The target is a PepSY domain-containing protein from Ciceribacter, and the sequence used here may be just one domain of it. The binder is a nanobody (VHH) of 113 residues.

Target: MKKTFIASIFALSALGAVAHAEESTSCDVAKDKWMAEDALKAKLTGEGMEVRKIKVENGCYEVYGIDAKGGKVEALYNPETGEQAGTAGAD

Starting nanobody: QVQLVESGGGLVQPGRSLRLSCAASGYDISDNIMAWYRQAPGKQRELVASISFVGVTYYADSVKGRFTISRDNGKNTVYLQMNSLKPEDTAVYYCNVPAFDYWGQGTQVTVSS

Backbone model:
């Protein structure tokens, strides 16, 4: 008898291990490439944001503020580029 | 605490202009985004315009080109110049500081023949 059915069961087990990947945003930027926090604040302010707080989260800058439309912002920013990397899903 | 007082509303004919003022007291608003909202009877309150402390502005599509938001930080005051008024601009207009959720009492604008 061929053991083909046993191999199929192992394939299904491997799918379960992939399911939890990418649950949070990470910027994966070496520390020597990080812009200063004040530089990010100045960039976002010039785009019309009222920046309230910046902290480090998951290797990113996490920014709290008010956008130009008066909406609350809680989002992750790439510390090298200053571009939004994602929303802060891990409140 | 912060008080916001709107003024300048009234009854006007279509095509006319009004200038709304929002005077703040009890807090210096120089570093805050300021916004104007409006609410017509039976409708949800909607954003009309906003201005950041560095002068970046936003306008709702329905008012773009007709309304101008401005600020005078020396007077702790925000303005809304409303030109070419239409009947659909009829609403109570509110000044707002989004960071602290502060609202004024509102001023009525009515545009009617």
């Amino acid at each position: 008898m061929k053991k083909t059915f046993i191999a199929s069961i192992f394939a299904l087990s491997a799918l379960g291990a992939v399911a939890h990947a990418e649950e949070s945003t990470s910027c994966d930027v070496a520390k020597d490439k990080w812009m200063a926090e004040d530089a990010l604040k100045a960039k976002l302010t010039g785009e019309g944001m009222e920046v309230r707080k910046i902290k480090v989260e998951n290797g990113c800058y996490e920014v709290y503020g008010i956008d130009a439309k008066g909406g609350k912002v809680e989002a992750l920013y790439n510390p090298e580029t200053g571009e939004q990397a994602g929303t802060a899903g891990a409140d | 605490q912060v008080q916001l007082v709107e003024s300048g509303g009234g009854l006007v004919q279509p095509g006319r202009s009004l200038r709304l003022s929002c005077a703040a007291s009890g807090y210096d608003i120089s570093d805050n985004i300021m916004a104007w909202y409006r609410q017509a009877p039976g409708k949800q309150r909607e954003l009309v315009a906003s201005i950041s402390f560095v002068g970046v502005t936003y306008y709702a599509d329905s008012v773009k080109g007709r309304f101008t938001i401005s600020r005078d930080n020396g007077k702790n005051t925000v303005y809304l110049q409303m030109n070419s008024l239409k009947p659909e601009d009829t609403a109570v207009y509110y000044c707002n500081v989004p960071a602290f959720d502060y609202w004024g009492q509102g001023t009525q604008v009515t545009v009617s023949s």

The site runs from helical Thr45, Gly46 and Glu47 through a loop at Gly48 and Met49 to Glu50 and Arg52 on a strand. It also includes Ile66, Asp67, Gly70 and Lys72 in strands, with Ala68 and Lys69 in a loop. Both chains are numbered sequentially, so nanobody positions follow no antibody scheme.

Every structure and binding outcome here is computed, and none is measured. Each mutant is made from and compared with the reference, the best design so far, which is initially the starting nanobody. Substitutions are always in the binder.

## Mutant 1: S50V+Y58W

For binding to the target, S50V+Y58W is predicted to be detrimental. In the reference's CDR2, Ser50 hydrogen-bonds to the backbone of target Ala68, and Tyr58 packs against target Lys69. Valine cannot make that side-chain bond, and tryptophan needs more room than tyrosine. Either could matter, but the mutant has no reliable pose in which to check.

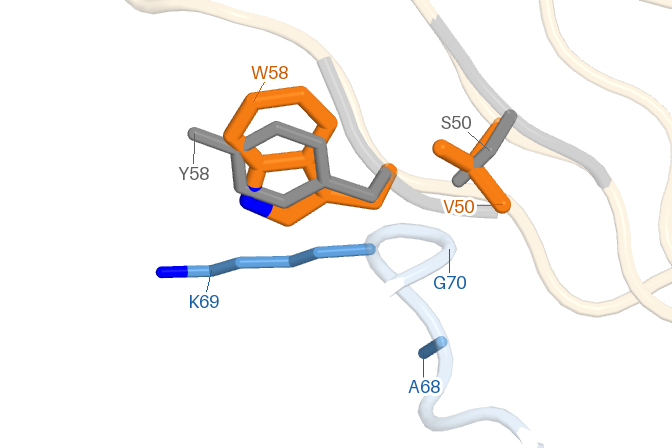
S50V+Y58W is overlaid on the reference pose, with old side chains gray, new ones orange, and target Ala68, Lys69 and Gly70 blue. In every panel, a dashed line is a polar contact in that particular model; the text counts only contacts that most of the models share.

## Mutant 2: Y58R

If Y58R is engineered into this binder, the target is expected to find it a looser partner. The mutant cannot be placed with confidence. Arginine removes the ring that rests on target Lys69 and brings a like charge close to it, both plausible costs.

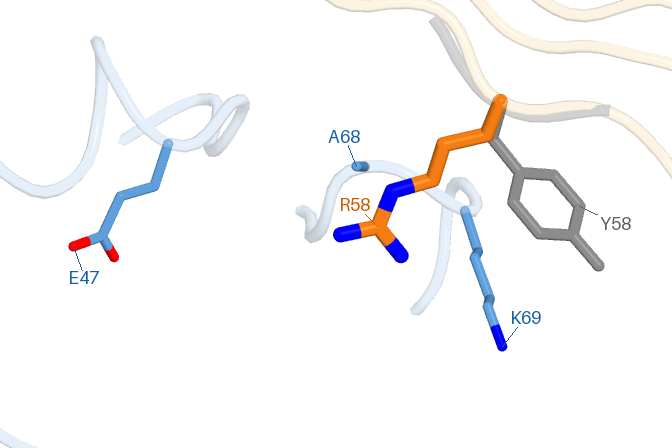
Y58R is overlaid on the reference pose near target Glu47, Ala68 and Lys69.

## Mutant 3: S50D+S52L

Following S50D+S52L, the modelled complex is less stable, and its geometry is uncertain. Aspartate lacks the donor hydroxyl with which Ser50 can bond to the target's Ala68 backbone. Ser52, also in CDR2, lies against target Gly48, where leucine may be too large.

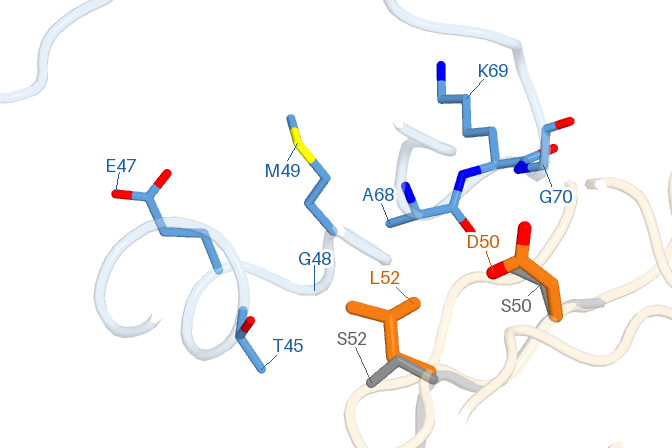
S50D+S52L is overlaid on the reference pose beside target Gly48, Ala68 and Lys69.

## Mutant 4: V56L+A99P

With V56L+A99P in place, predicted binding is weaker than for the reference. Val56 in CDR2 touches target Glu47 and Gly48, while Ala99 in CDR3 touches target Ile66. Leucine reaches farther than valine, and proline restricts the backbone and removes its NH. No dependable pose emerges to show which matters.

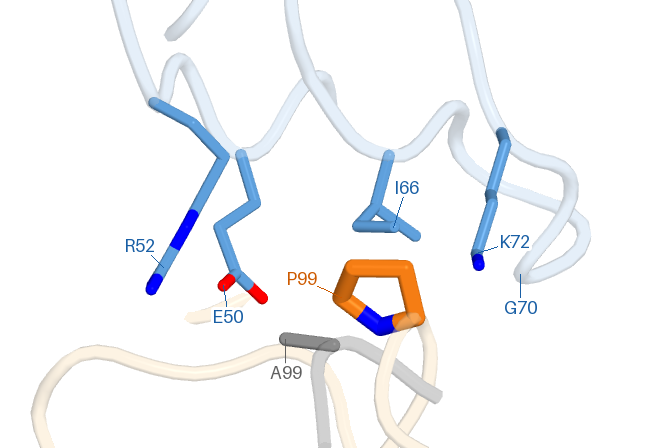
A99P is overlaid on the reference pose near target Glu50, Arg52 and Ile66.

## Mutant 5: D31Q+V56F

D31Q+V56F is predicted to be detrimental to binding, and it yields no trustworthy pose. Asp31 in CDR1 only grazes target Glu50, so it has little contact to lose. A large ring replacing Val56 against target Glu47 and Gly48 is the likelier problem, though the pair cannot establish that.

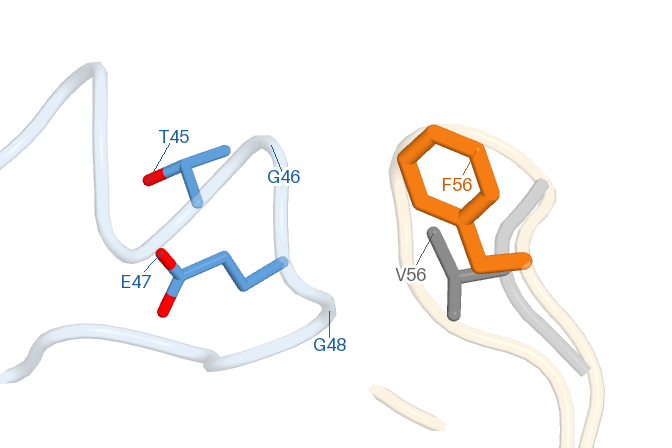
V56F is overlaid on the reference pose beside target Thr45, Glu47 and Gly48.

## Mutant 6: V56E+A99T

Given V56E+A99T, the target is expected to find the nanobody a looser partner. Glutamate at 56 would put a negative charge near target Glu47, and threonine at 99 adds a polar branch where alanine meets target Ile66. These remain possible explanations, since the mutant's placement is unresolved.

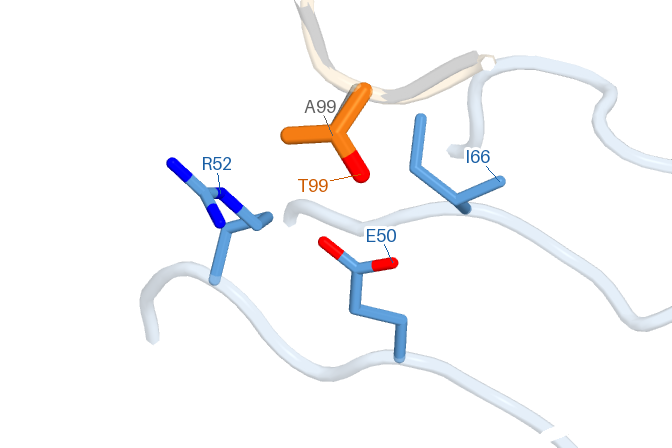
A99T is overlaid on the reference pose near target Glu50, Arg52 and Ile66.

## Mutant 7: N32Y+I33K

Following N32Y+I33K, the complex is computed to be less stable, with no clear pose. Both original CDR1 residues hydrogen-bond to target Glu50, Ile33 through its backbone, and Ile33 also packs against target Ile66. Tyrosine may disturb the bond from Asn32, while lysine brings charge to a hydrophobic contact.

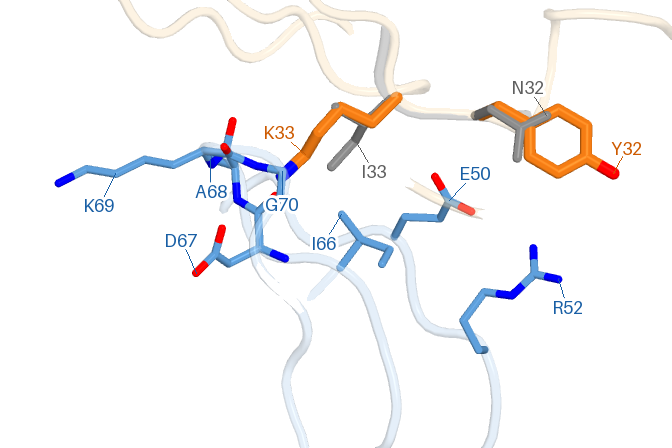
N32Y+I33K is overlaid on the reference pose near target Glu50, Arg52 and Ile66.

## Mutant 8: I33E

With I33E in place, modelled binding is weaker than for the reference, and the pose is uncertain. Glutamate could in principle keep the backbone bond to target Glu50. However, it would sit beside that like charge and suit target Ile66 poorly, suggesting that position 33 needs a nonpolar side chain.

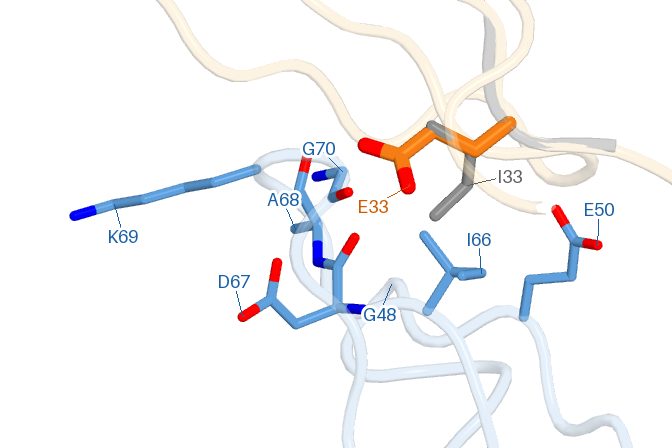
I33E is overlaid on the reference pose near target Glu50, Ile66 and Ala68.

## Mutant 9: Y58K

For binding to the target, Y58K is predicted to be detrimental, leaving no reliable pose. Like arginine, lysine trades a flat ring for a flexible, positively charged chain next to target Lys69. The two single substitutions agree, but they cannot distinguish lost packing from charge repulsion.

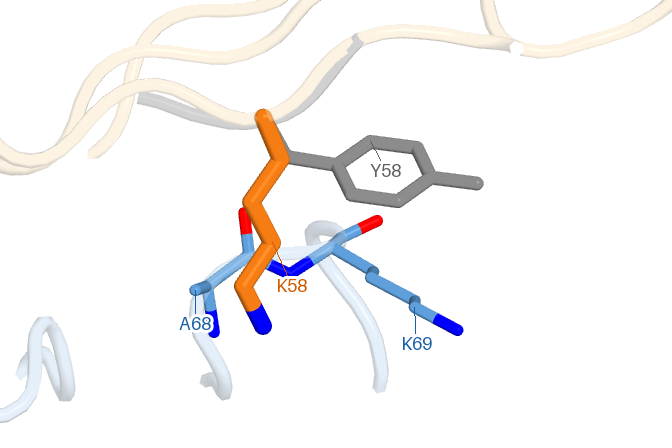
Y58K is overlaid on the reference pose beside target Ala68 and Lys69.

## Mutant 10: S50T

If S50T is engineered into this binder, the target is expected to find it a tighter partner. Thr50 keeps the hydrogen bond to the target's Ala68 backbone and adds packing against Lys69, although binder Val56 loses touch with target Glu47. Threonine retains the hydroxyl that valine and aspartate lack, and its extra methyl probably improves the fit. This mutant becomes the reference.

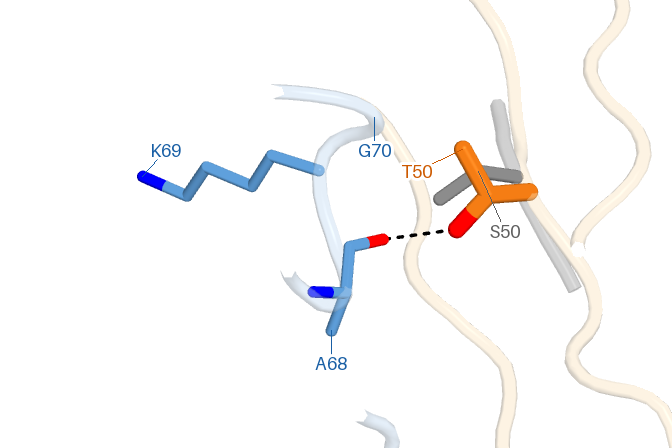
S50T is shown beside target Ala68, Lys69 and Gly70.

## Mutant 11: V56H+F100E

Following V56H+F100E, the modelled complex is much less stable and has no convincing pose. Val56 rests on target Gly48, where histidine may fit poorly. Phe100 in CDR3 only brushes target Arg52. Glutamate might seem a natural partner for that arginine, but no benefit is evident in this pair.

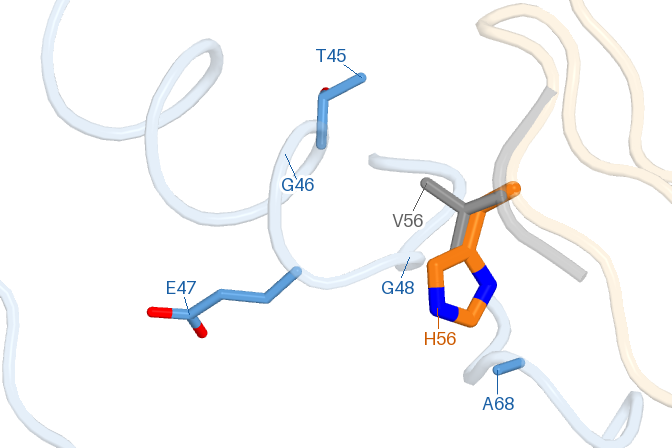
V56H is shown near target Thr45, Glu47 and Gly48.

## Mutant 12: I33L+V54I

With I33L+V54I in place, predicted binding is stronger than for the reference. Leu33 keeps the backbone bond to target Glu50 and the contact with Ile66, while its other packing shifts from Glu50 to Ala68. Ile54 in CDR2 rests on target Thr45 as valine does, and binder Pro98 gains contact with target Ile66. Better hydrophobic fit is a reasonable inference, though neither substitution can take the credit alone. Both pass into the new reference.

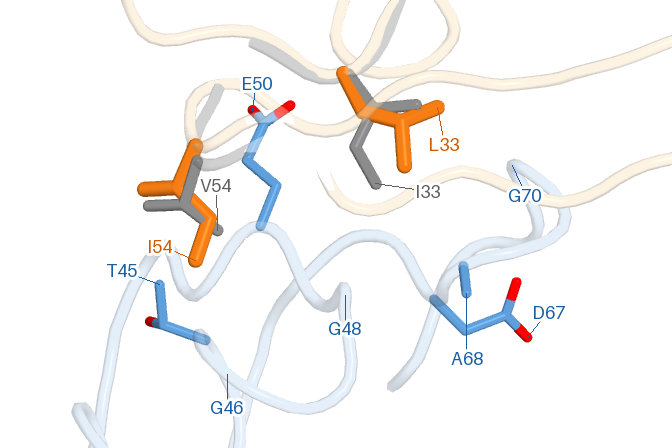
I33L+V54I is shown with target Thr45, Glu50 and Ala68.

## Mutant 13: Y58Q+F100E

Y58Q+F100E is predicted to be strongly detrimental to binding. It removes the rings that meet target Lys69 and Arg52, and no clear pose remains. Glutamine is neutral, so repulsion at 58 cannot explain this result. Lost ring packing could, but F100E prevents a clean conclusion.

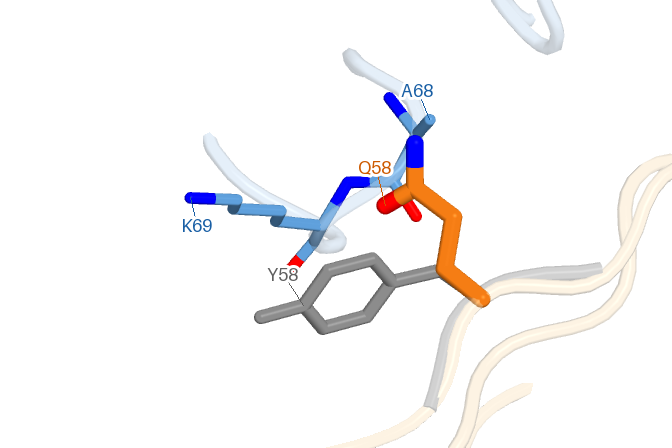
Y58Q is overlaid on the reference pose beside target Ala68 and Lys69.

## Mutant 14: T50H+Y58L

With T50H+Y58L engineered in, the target is expected to find the nanobody a far looser partner, of uncertain placement. Both original residues pack against target Lys69. Histidine is probably too bulky to reproduce threonine's bond to the Ala68 backbone, and leucine lacks tyrosine's flat face.

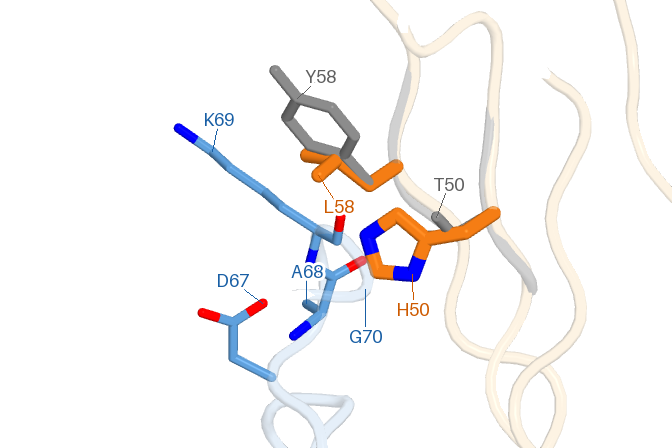
T50H+Y58L is overlaid on the reference pose near target Ala68, Lys69 and Gly70.

## Mutant 15: S52F

Following S52F, the complex is computed to be far less stable, with no dependable pose. This substitution isolates position 52. Glycine has no side chain, so Ser52 lies directly against the target's backbone at Gly48, and a phenyl ring probably has nowhere to go.

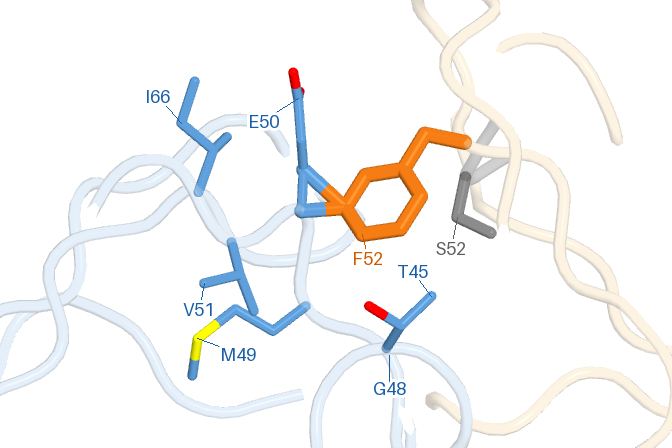
S52F is shown near target Gly48, Met49 and Glu50.

## Mutant 16: S52Y+F53L

With S52Y+F53L in place, modelled binding is much weaker than for the reference, and the pose is unresolved. Tyrosine would crowd target Gly48 much as phenylalanine seems to. That could account for the whole loss, so we learn little about replacing Phe53, the CDR2 residue that touches target Thr45.

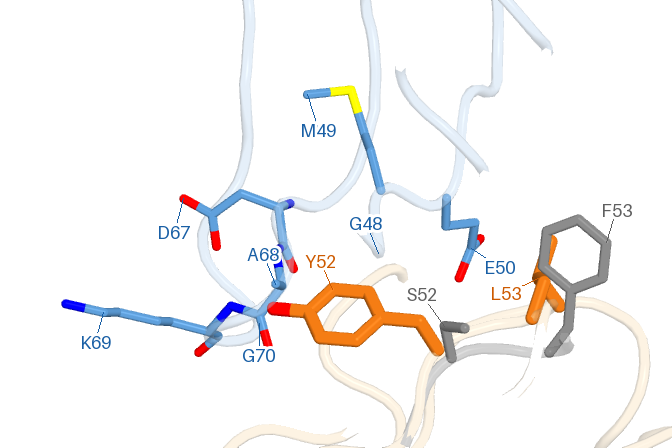
S52Y+F53L is overlaid on the reference pose near target Gly48, Met49 and Glu50.

## Mutant 17: L33I+Y58R

For binding to the target, L33I+Y58R is predicted to be highly detrimental, with no trustworthy pose. L33I restores the starting residue where leucine contacts target Ile66 and Ala68. Isoleucine is compatible with the starting pose, so suspicion falls mainly on Y58R, which removes the ring beside target Lys69 and is unfavorable alone.

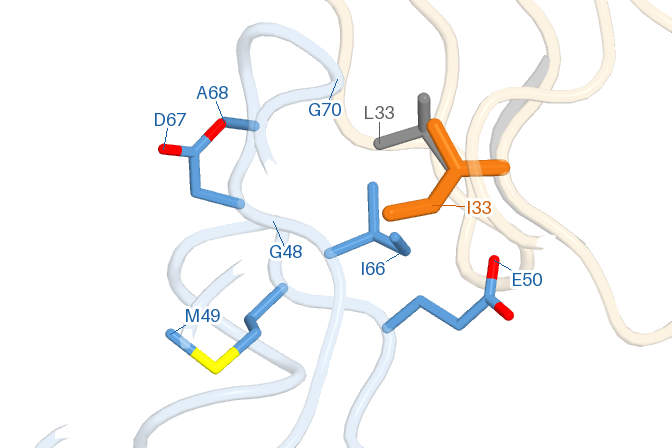
L33I is overlaid on the reference pose near target Glu50, Ile66 and Ala68.

## Mutant 18: N32H+F53L

If N32H+F53L is engineered into this binder, the target is expected to find it a tighter partner. In the reference, Asn32 only hydrogen-bonds to target Glu50, whereas His32 also packs against it. Leu53 touches Glu50 instead of Thr45. Binder Ala99 gains a backbone hydrogen bond to target Arg52, while Phe100 loses contact with that residue. A closer fit around Glu50 and Arg52 may explain the gain, which belongs to the pair. Both substitutions are kept.

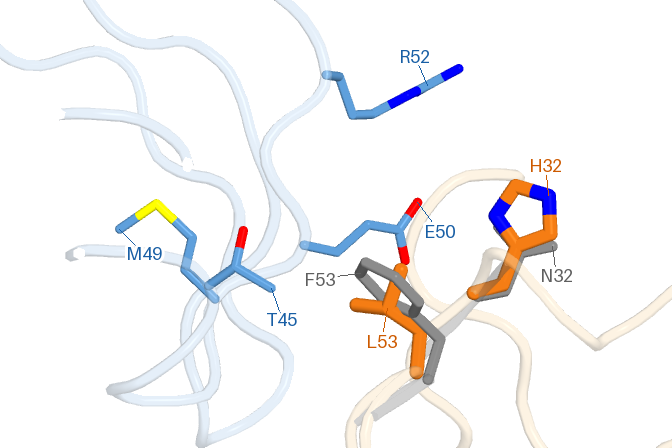
N32H+F53L is shown with target Thr45, Glu50 and Arg52.

## The resulting design

The best design overall is mutant 18, carrying N32H+I33L+S50T+F53L+V54I. Its predicted binding is far better than that of the starting nanobody, although the modelled interface is only moderately certain.

Final nanobody: QVQLVESGGGLVQPGRSLRLSCAASGYDISDHLMAWYRQAPGKQRELVATISLIGVTYYADSVKGRFTISRDNGKNTVYLQMNSLKPEDTAVYYCNVPAFDYWGQGTQVTVSS

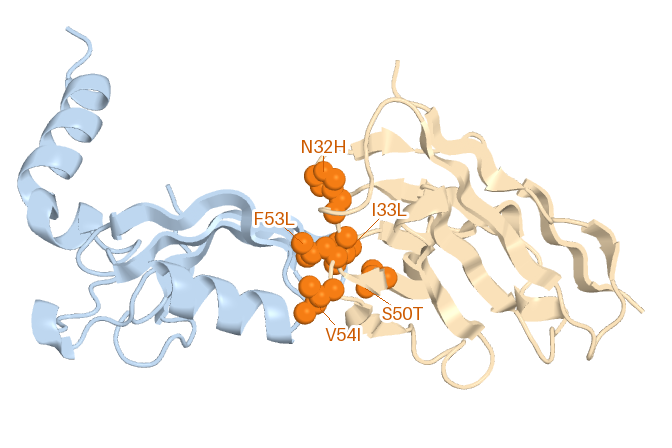
The whole final complex shows the target in pale blue and the binder in pale orange, with side chains that differ from the start as orange spheres.

## What this target wants

Around target Glu50, the predictions favor a hydrogen-bonding side chain at binder position 32 and nonpolar ones at 33 and 53. The best design uses His32, Leu33 and Leu53, with the Leu33 backbone also bonding to Glu50. At the target's Ala68 and Lys69 loop, they favor a small hydroxyl residue at 50, preferably threonine, and tyrosine at 58, with framework Leu47 also touching Lys69.

Against target Gly48, the modelled preference is for compact Ser52 and Val56, while Ile54 supplies an aliphatic contact with Thr45. In CDR3, Pro98 meets target Ile66 and Gly70, and small Ala99 meets Ile66 and bonds through its backbone to Arg52.

The predictions argue most directly against charge at 33, a large ring at 52, and arginine or lysine at 58. Replacing Val56 or Ala99, or putting glutamate at 100, also looks unfavorable, but those changes appear only in pairs. Overall, the predictions favor modest changes in shape that preserve the hydrogen bonds to target Glu50 and Ala68.